Interviewer: The target is an integrase catalytic domain-containing protein from Vibrionales: MLRTIGVIFVSVMLNGCQTSPVESNWLADYRATVISSQLPQELGSVTLVDAKSKANIVTLIFVKKKTLDMDSLIEQVAVSFCDNTEIRLLLESGISYRIITLGKNKIVENLNVISLTQCPH

The starting nanobody, numbered sequentially along its chain, is: EVQLVESGGGLVQPGRSLTLSCAASGFTVSTAINGWYRQAPGKQRELVAAIYGGNTFYADSVKGRFTISRDNAKNSIYLQMNSLRPEDTALYYCAAFDFATKVLYWGQGTQVTVSS

Co-folded model of the target and the binder:
Amino acid sequence: MLRTIGVIFVSVMLNGCQTSPVESNWLADYRATVISSQLPQELGSVTLVDAKSKANIVTLIFVKKKTLDMDSLIEQVAVSFCDNTEIRLLLESGISYRIITLGKNKIVENLNVISLTQCPH
Amino acid sequence: EVQLVESGGGLVQPGRSLTLSCAASGFTVSTAINGWYRQAPGKQRELVAAIYGGNTFYADSVKGRFTISRDNAKNSIYLQMNSLRPEDTALYYCAAFDFATKVLYWGQGTQVTVSS
Repeated sequence: MLRTIGVIFVSVMLNGCQTSPVESNWLADYRATVISSQLPQELGSVTLVDAKSKANIVTLIFVKKKTLDMDSLIEQVAVSFCDNTEIRLLLESGISYRIITLGKNKIVENLNVISLTQCPH
Repeated sequence: EVQLVESGGGLVQPGRSLTLSCAASGFTVSTAINGWYRQAPGKQRELVAAIYGGNTFYADSVKGRFTISRDNAKNSIYLQMNSLRPEDTALYYCAAFDFATKVLYWGQGTQVTVSS
């Protein structure tokens, strides 16, 4: 989102009336809204309970019921995002994910980041 | 040349309804992510609703009250706003992200004011 776009006039900022740079803030807002509309989601031994955006970052909050290898789980999530054509385009357009995992006491137990650099190809 | 033109804003009393329209030209709404954003004075902008393919998505603050829809034949996006509250007062923008060009397009905005 361009600094002045909150006022209204993308077309005023663009010579030729055609082009805007990709704005990862809007895409992050969209992605967080998509995920939030379907919460909570059970994903085996974890539950996705929250999705929020700020700037270009989508923050996902998981709650786990037992000890898990979260590094392995997060790697599988990253591969899945990289292999989905539309989700990958959002990563390529500059959004990234911050994964926060809470334990039984709602204490942060893990923090991970997924960005395009985590994609194997 | 891409244009998004919003209409339908105005002054309404709390509890009433408005429909916002967004007419698109220069791209096809059916293959884009389309949405409505709003910004109130002194507040951060907020994505209100989005539509992509056959699916719709809503911010928690408007879920159950607002409905986004798409008319592919008219290449247009709509926001039906029911049960309006004073906190819905904002400048409402139509926005679209075209996957083919990877460009985000914005309209100029239409003002919605909810006041007695």

Designer: All structures and binding effects here are predictions, and experiments might show otherwise.

Interviewer: What happens with the binder substitutions I33P, A50Y and L104F?

Designer: I33 in CDR1 rests against target W26 and Y30, and A50 in CDR2 against Y30. L104 in CDR3 contacts target E23 and W26, with a backbone hydrogen bond to S20. The variant scores far below the start, with no reliable placement. Proline may distort the backbone, or the added rings may crowd the target's aromatic residues.

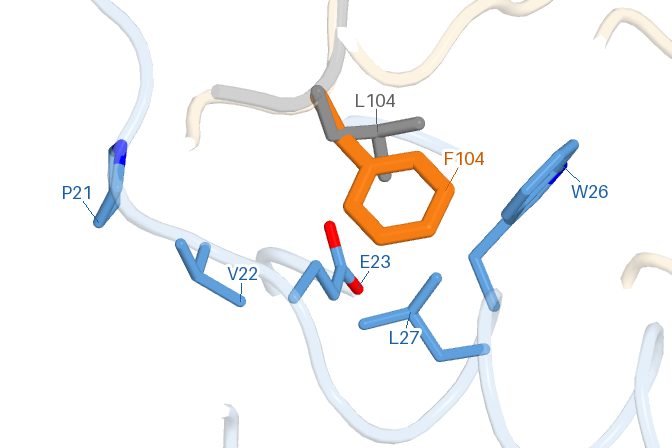
L104F is overlaid on the starting pose near target E23 and W26, with the old side chain gray, the new one orange and target residues blue. Throughout, dashed lines are the polar contacts of just the one model drawn; a bond that most other predictions lack is treated as absent in the text.

Interviewer: What about F57L with V103A?

Designer: F57 in CDR2 lies against target Y30 and V34, while V103 in CDR3 grazes target S20 and V22. The pair is predicted to impair binding greatly, and the pose becomes uncertain. Leucine may cover that helical surface less well than a ring.

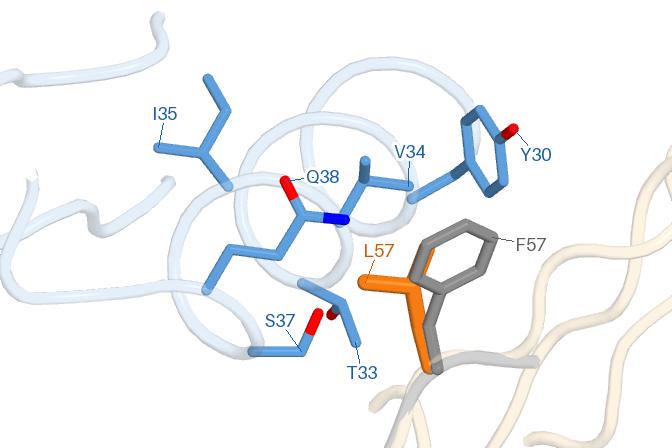
F57L is overlaid on the starting pose beside target Y30 and V34.

Interviewer: And F97Y, L104V and Y105F, all in CDR3?

Designer: F97 contacts target V22, W26 and L27, L104 meets E23 and W26, and Y105 brushes Q18. This round is disfavored by the calculation and yields no dependable pose. A hydroxyl may suit that nonpolar patch poorly, or valine may reach it less well.

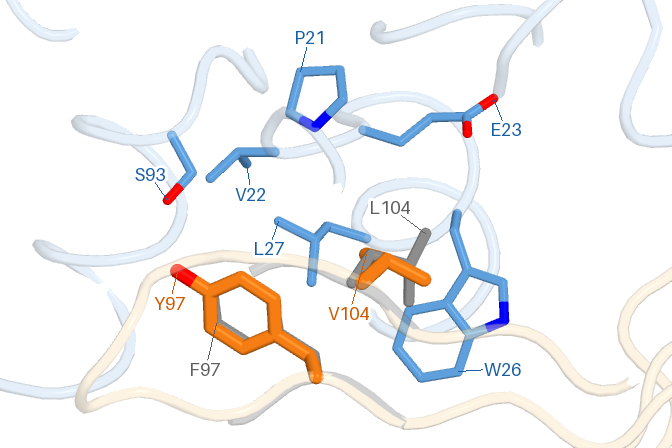
L104V and F97Y appear on the starting pose near target V22, E23, W26 and L27.

Interviewer: How do I33D, F57W and V103S fare?

Designer: I33 covers target W26 and Y30, F57 meets Y30 and V34, and V103 skims S20 and V22. The result scores far below the start, which remains the incumbent. No pose is trustworthy, but burying aspartate's charge against aromatic rings is a plausible cost.

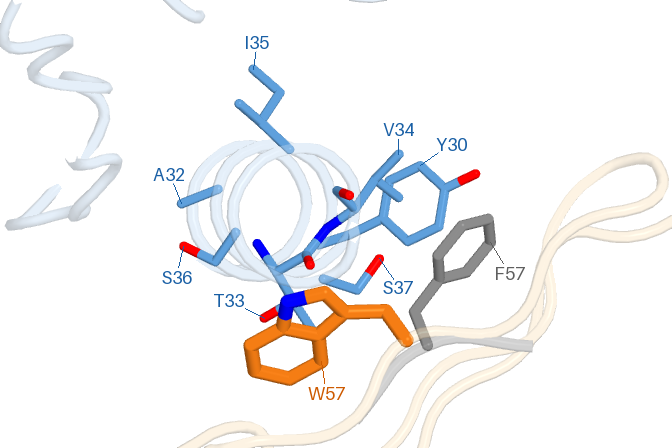
F57W is overlaid on the starting pose by target Y30, T33 and V34.

Interviewer: What comes of Y52N, F57Y and F99L?

Designer: Y52 in CDR2 touches and hydrogen-bonds to target E86, F57 contacts Y30 and V34, and F99 in CDR3 sits against L89 and L90. The set is predicted to improve binding, so all three carry forward. In a shifted pose, N52 touches and hydrogen-bonds to target Y30, Y57 keeps the old ring's partners, and L99 only grazes L89. The new bond may help, though no substitution is isolated.

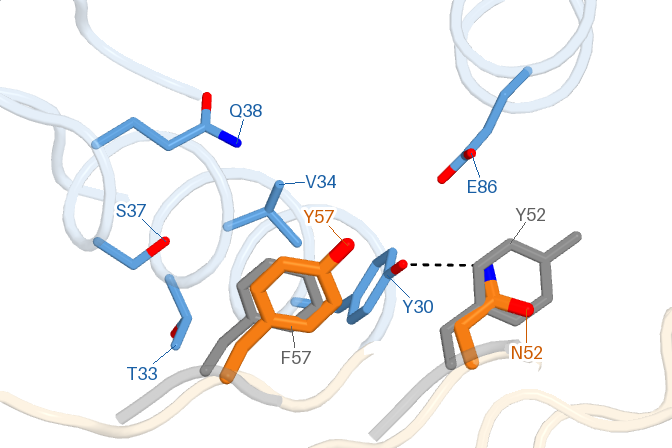
F57Y and Y52N are shown with target Y30, V34 and E86.

Interviewer: From that incumbent, what do N52F and Y57F do?

Designer: N52 bonds to target Y30, and Y57 leans on Y30 and V34. The calculation strongly disfavors the pair and cannot place the binder confidently. Both substitutions remove polar groups, and either loss could matter.

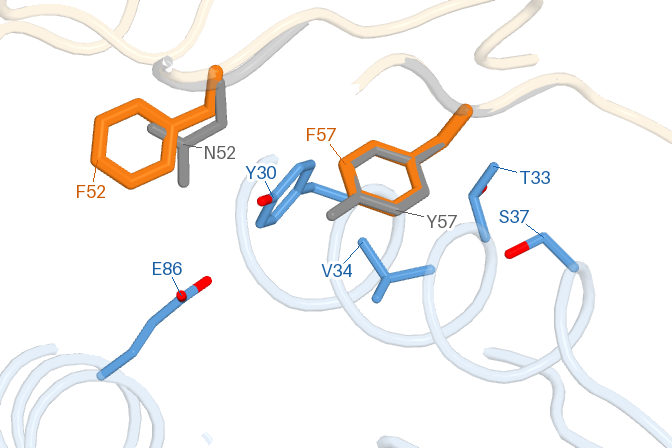
Y57F and N52F are overlaid on the incumbent's pose near target Y30, V34 and E86.

Interviewer: And N34I with Y57I?

Designer: Binder N34 in CDR1 lightly touches target W26, while Y57 meets target Y30 and V34. This variant scores below the incumbent. I34 still just brushes W26, and I57 keeps both partners while adding target T33. Binder L47 trades target Y30 for T33, and N52 gains a hydrogen bond to target E86. These contacts don't readily explain the decline.

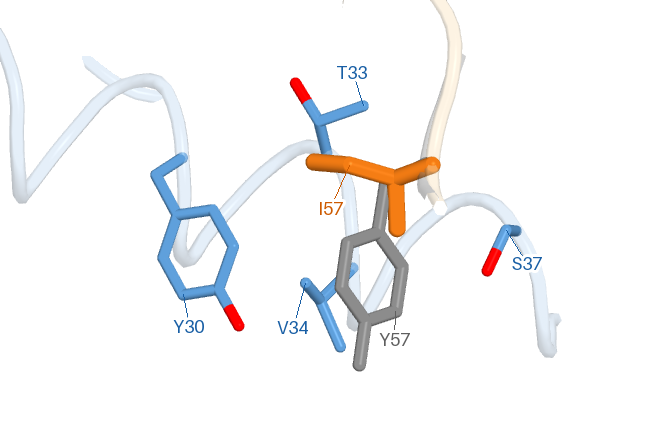
Y57I is shown beside target Y30, T33 and V34.

Interviewer: What about N52F, Y57N and V103T?

Designer: N52 and Y57 share target Y30, Y57 also meets V34, and V103 skims E23. Binding is predicted to be greatly impaired, with the pose unresolved. Asparagine at 57 may offer too little nonpolar surface to the target helix.

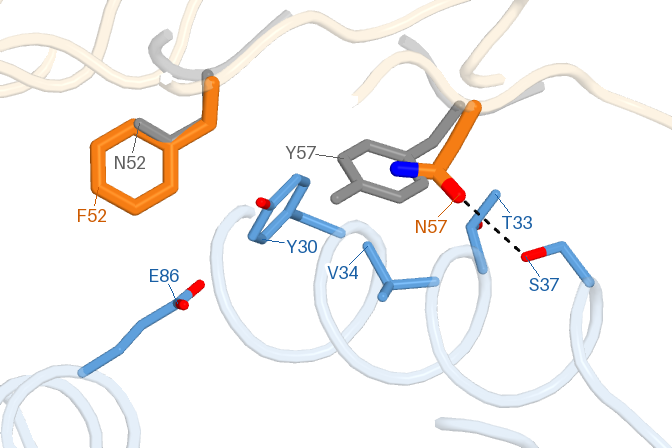
Y57N and N52F appear with target Y30, V34 and E86.

Interviewer: How does I33P do alongside A59L?

Designer: I33 lies against target W26 and Y30, and A59 in CDR2 just reaches target T33. The pair falls far below the incumbent and has no reliable placement. Proline is again a suspect, since it restricts the backbone and removes isoleucine's branched surface.

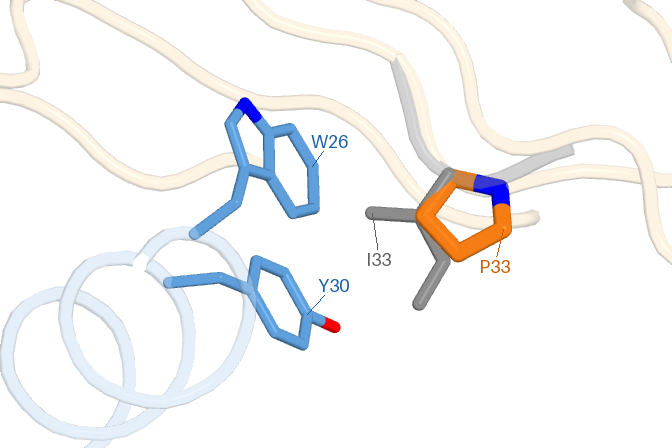
I33P is overlaid on the incumbent's pose beside target W26 and Y30.

Interviewer: What follows from F97L and L99D?

Designer: F97 contacts target W26 and L27, and L99 grazes L89. This round is strongly disfavored, leaving the binding geometry uncertain. Losing a ring and putting a charge near a target leucine could each weaken hydrophobic packing.

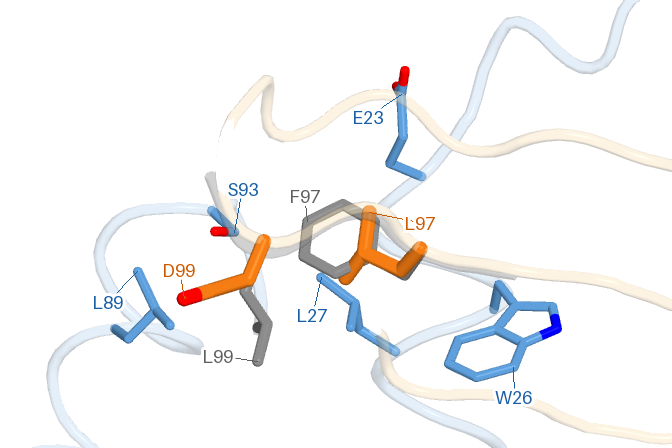
F97L and L99D appear on the incumbent's pose near target W26, L27 and L89.

Interviewer: And I33V with A95K?

Designer: Both I33 and A95, at the base of CDR3, touch target W26, and I33 also meets Y30. The substitutions are predicted to impair binding severely, and no clear pose emerges. A long, charged lysine probably fits badly in alanine's space, though the shorter valine may contribute.

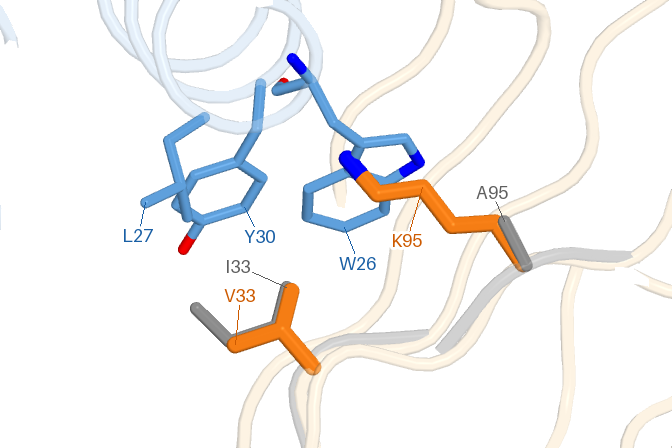
I33V and A95K are overlaid on the incumbent's pose around target W26 and Y30.

Interviewer: How about A50I and Y57F?

Designer: A50 and Y57 both contact target Y30, with Y57 extending to V34. The variant scores far below the incumbent, without a dependable pose. Isoleucine may crowd Y30, or the hydroxyl at 57 may matter, although it makes no modelled hydrogen bond to the target.

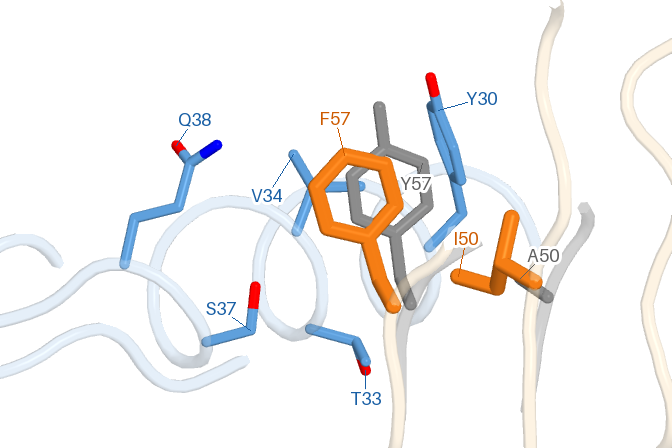
Y57F and A50I are shown near target Y30, T33 and V34.

Interviewer: What do N52Y, Y57L and L104F give?

Designer: N52 bonds to target Y30, Y57 covers Y30 and V34, and L104 rests on E23 and W26. The calculation heavily disfavors the set and leaves its placement in doubt. Leucine at 57 and phenylalanine at 104 each appeared in an earlier disfavored round, so either could be responsible.

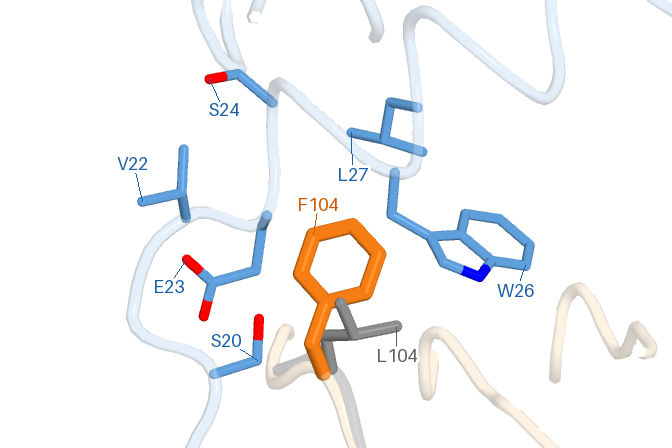
L104F is overlaid on the incumbent's pose by target E23 and W26.

Interviewer: And N52F with L99F?

Designer: N52 has its hydrogen bond to target Y30, and L99 has only a glancing contact with L89. This pair scores far above the incumbent and replaces it. The pose shifts, with F52 against target E86 and L89 and the restored F99 against L89 and L90. Binder N55 gains a hydrogen bond to target E86, and Y57 now lies along T33, V34 and S37. In the framework, Y37 switches its hydrogen bond from target D29 to W26, and L47 leaves D29 and Y30.

The two rings plausibly cooperate around target L89. Earlier rounds with N52F lacked F99 and also replaced Y57, which may explain their different outcomes.

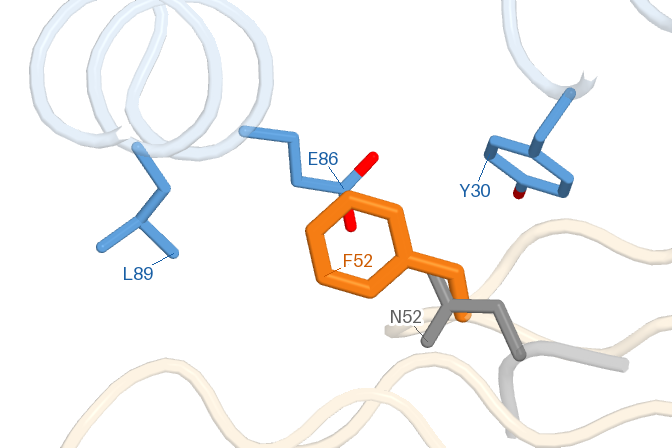
N52F is shown with target Y30, E86 and L89.

Interviewer: From there, what about Y57Q and L104F?

Designer: Y57 spans target T33, V34 and S37. L104 contacts target E23 and W26, with a backbone hydrogen bond to E23. The pair is predicted to impair binding greatly, and no pose is convincing. Flexible glutamine may replace a flat ring poorly, and phenylalanine may be too bulky at 104.

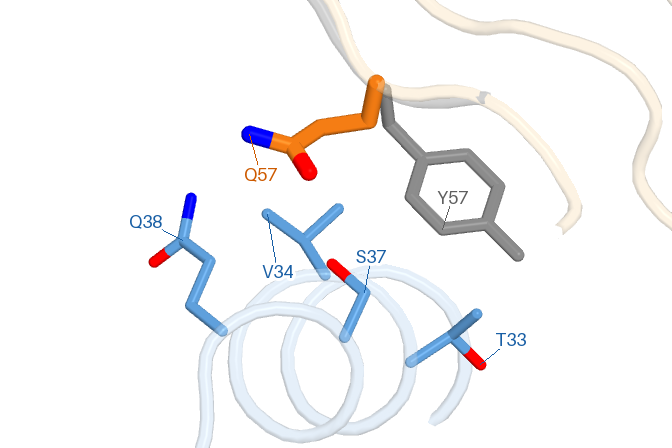
Y57Q is overlaid on the incumbent's pose near target T33, V34 and S37.

Interviewer: What happens with F52L, F97L and F99R?

Designer: F52 meets target E86 and L89, F97 meets E23, W26 and L27, and F99 meets L89 and L90. The variant is strongly disfavored. It docks differently, with L52 on target L111, L97 on E109 and R99 in a salt bridge with D71. Removing these rings probably costs the original hydrophobic fit, and the new contacts do not appear to compensate.

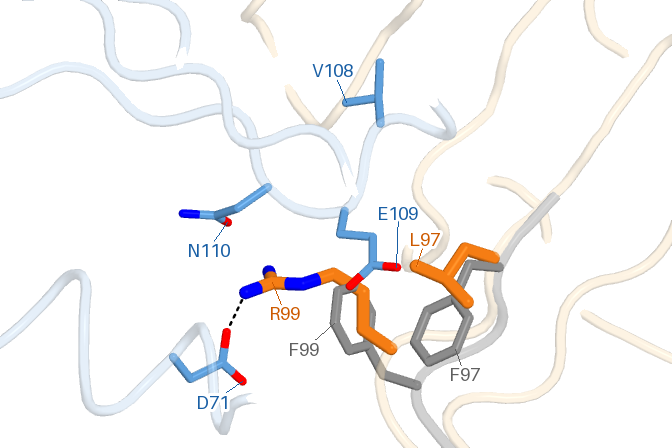
F97L and F99R are shown near target D71 and E109, with the incumbent laid onto the variant's pose.

Interviewer: How do F52S and T101Y fare?

Designer: F52 lies against target E86 and L89, while T101 in CDR3 brushes C17. They score far below the incumbent. In a shifted pose, S52 touches target Y30 and hydrogen-bonds to E86, while Y101 finds no steady partner. Binder N55 loses its bond to E86, and Y37 bonds to target D29 instead of W26. Lost coverage of L89 may be part of the cost.

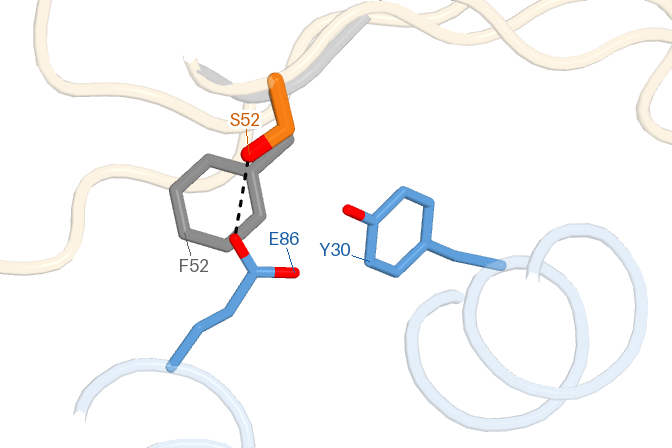
F52S is shown by target Y30 and E86, with the incumbent laid onto the variant's pose.

Interviewer: And F52Y with N55R?

Designer: F52 contacts target E86 and L89, and its CDR2 neighbor N55 hydrogen-bonds to E86. The calculation disfavors this pair by a wide margin. Y52 keeps E86 but not L89, and R55 makes no lasting contact, despite a charge opposite to glutamate's. Binder Y57 loses target T33 and S37, and K102 loses T19, while contacts with Y30 and W26 are gained elsewhere. Either the added hydroxyl or arginine's length could upset the fit.

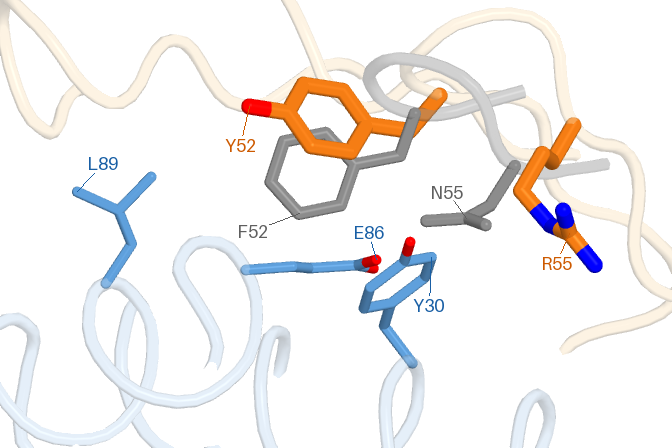
F52Y and N55R appear with target Y30, E86 and L89.

Interviewer: What about G53E, V103L and L104G?

Designer: G53 in CDR2 grazes target E86, and V103 grazes E23. L104 contacts target E23 and W26 and bonds to E23 through its backbone. The set is predicted to impair binding sharply. The pose shifts: E53 has no steady partner, L103 reaches target P21, G104 scarcely meets W26, and F97 loses E23. Glycine probably leaves a packing gap, and E53 may be repelled by E86.

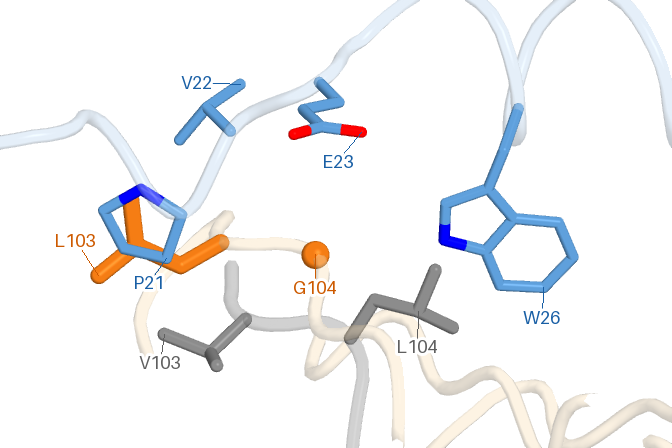
L104G and V103L are shown near target P21, E23 and W26.

Interviewer: Which design is best overall?

Designer: The incumbent from the round with N52F and L99F, which scores far above the start and has a confidently modelled interface. Its net substitutions are Y52F and F57Y, and its sequence is: EVQLVESGGGLVQPGRSLTLSCAASGFTVSTAINGWYRQAPGKQRELVAAIFGGNTYYADSVKGRFTISRDNAKNSIYLQMNSLRPEDTALYYCAAFDFATKVLYWGQGTQVTVSS

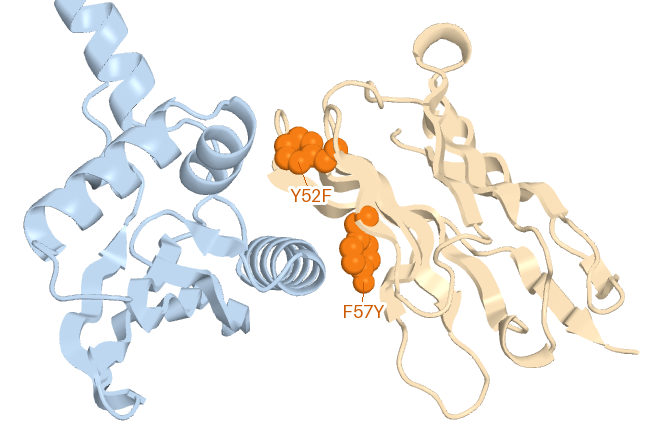
The final complex shows the target in pale blue and the binder in pale orange, with side chains that differ from the start as orange spheres.

Interviewer: What does this target want from a binder?

Designer: The predictions favor hydrophobic cover over two helical patches. Around target W26, that means branched I33 and L104 and aromatic F97, with hydrogen bonds from binder Y37 to W26 and from the L104 backbone to E23. Further along, tyrosine is preferred at binder 57, against target T33, V34 and S37. At the other patch, phenylalanines at 52 and 99 together cover target L89 and its neighbors, while the short, polar N55 bonds to E86. Binder K102 adds contacts with target C17, T19 and S93, though it is never varied.

The calculation disfavors variants with charges at binder 33, 53, 55, 95 or 99, proline at 33, bulk at 50, or replacements for F97 or L104. Every round combines substitutions, so these preferences are inferences about positions that likely depend on each other.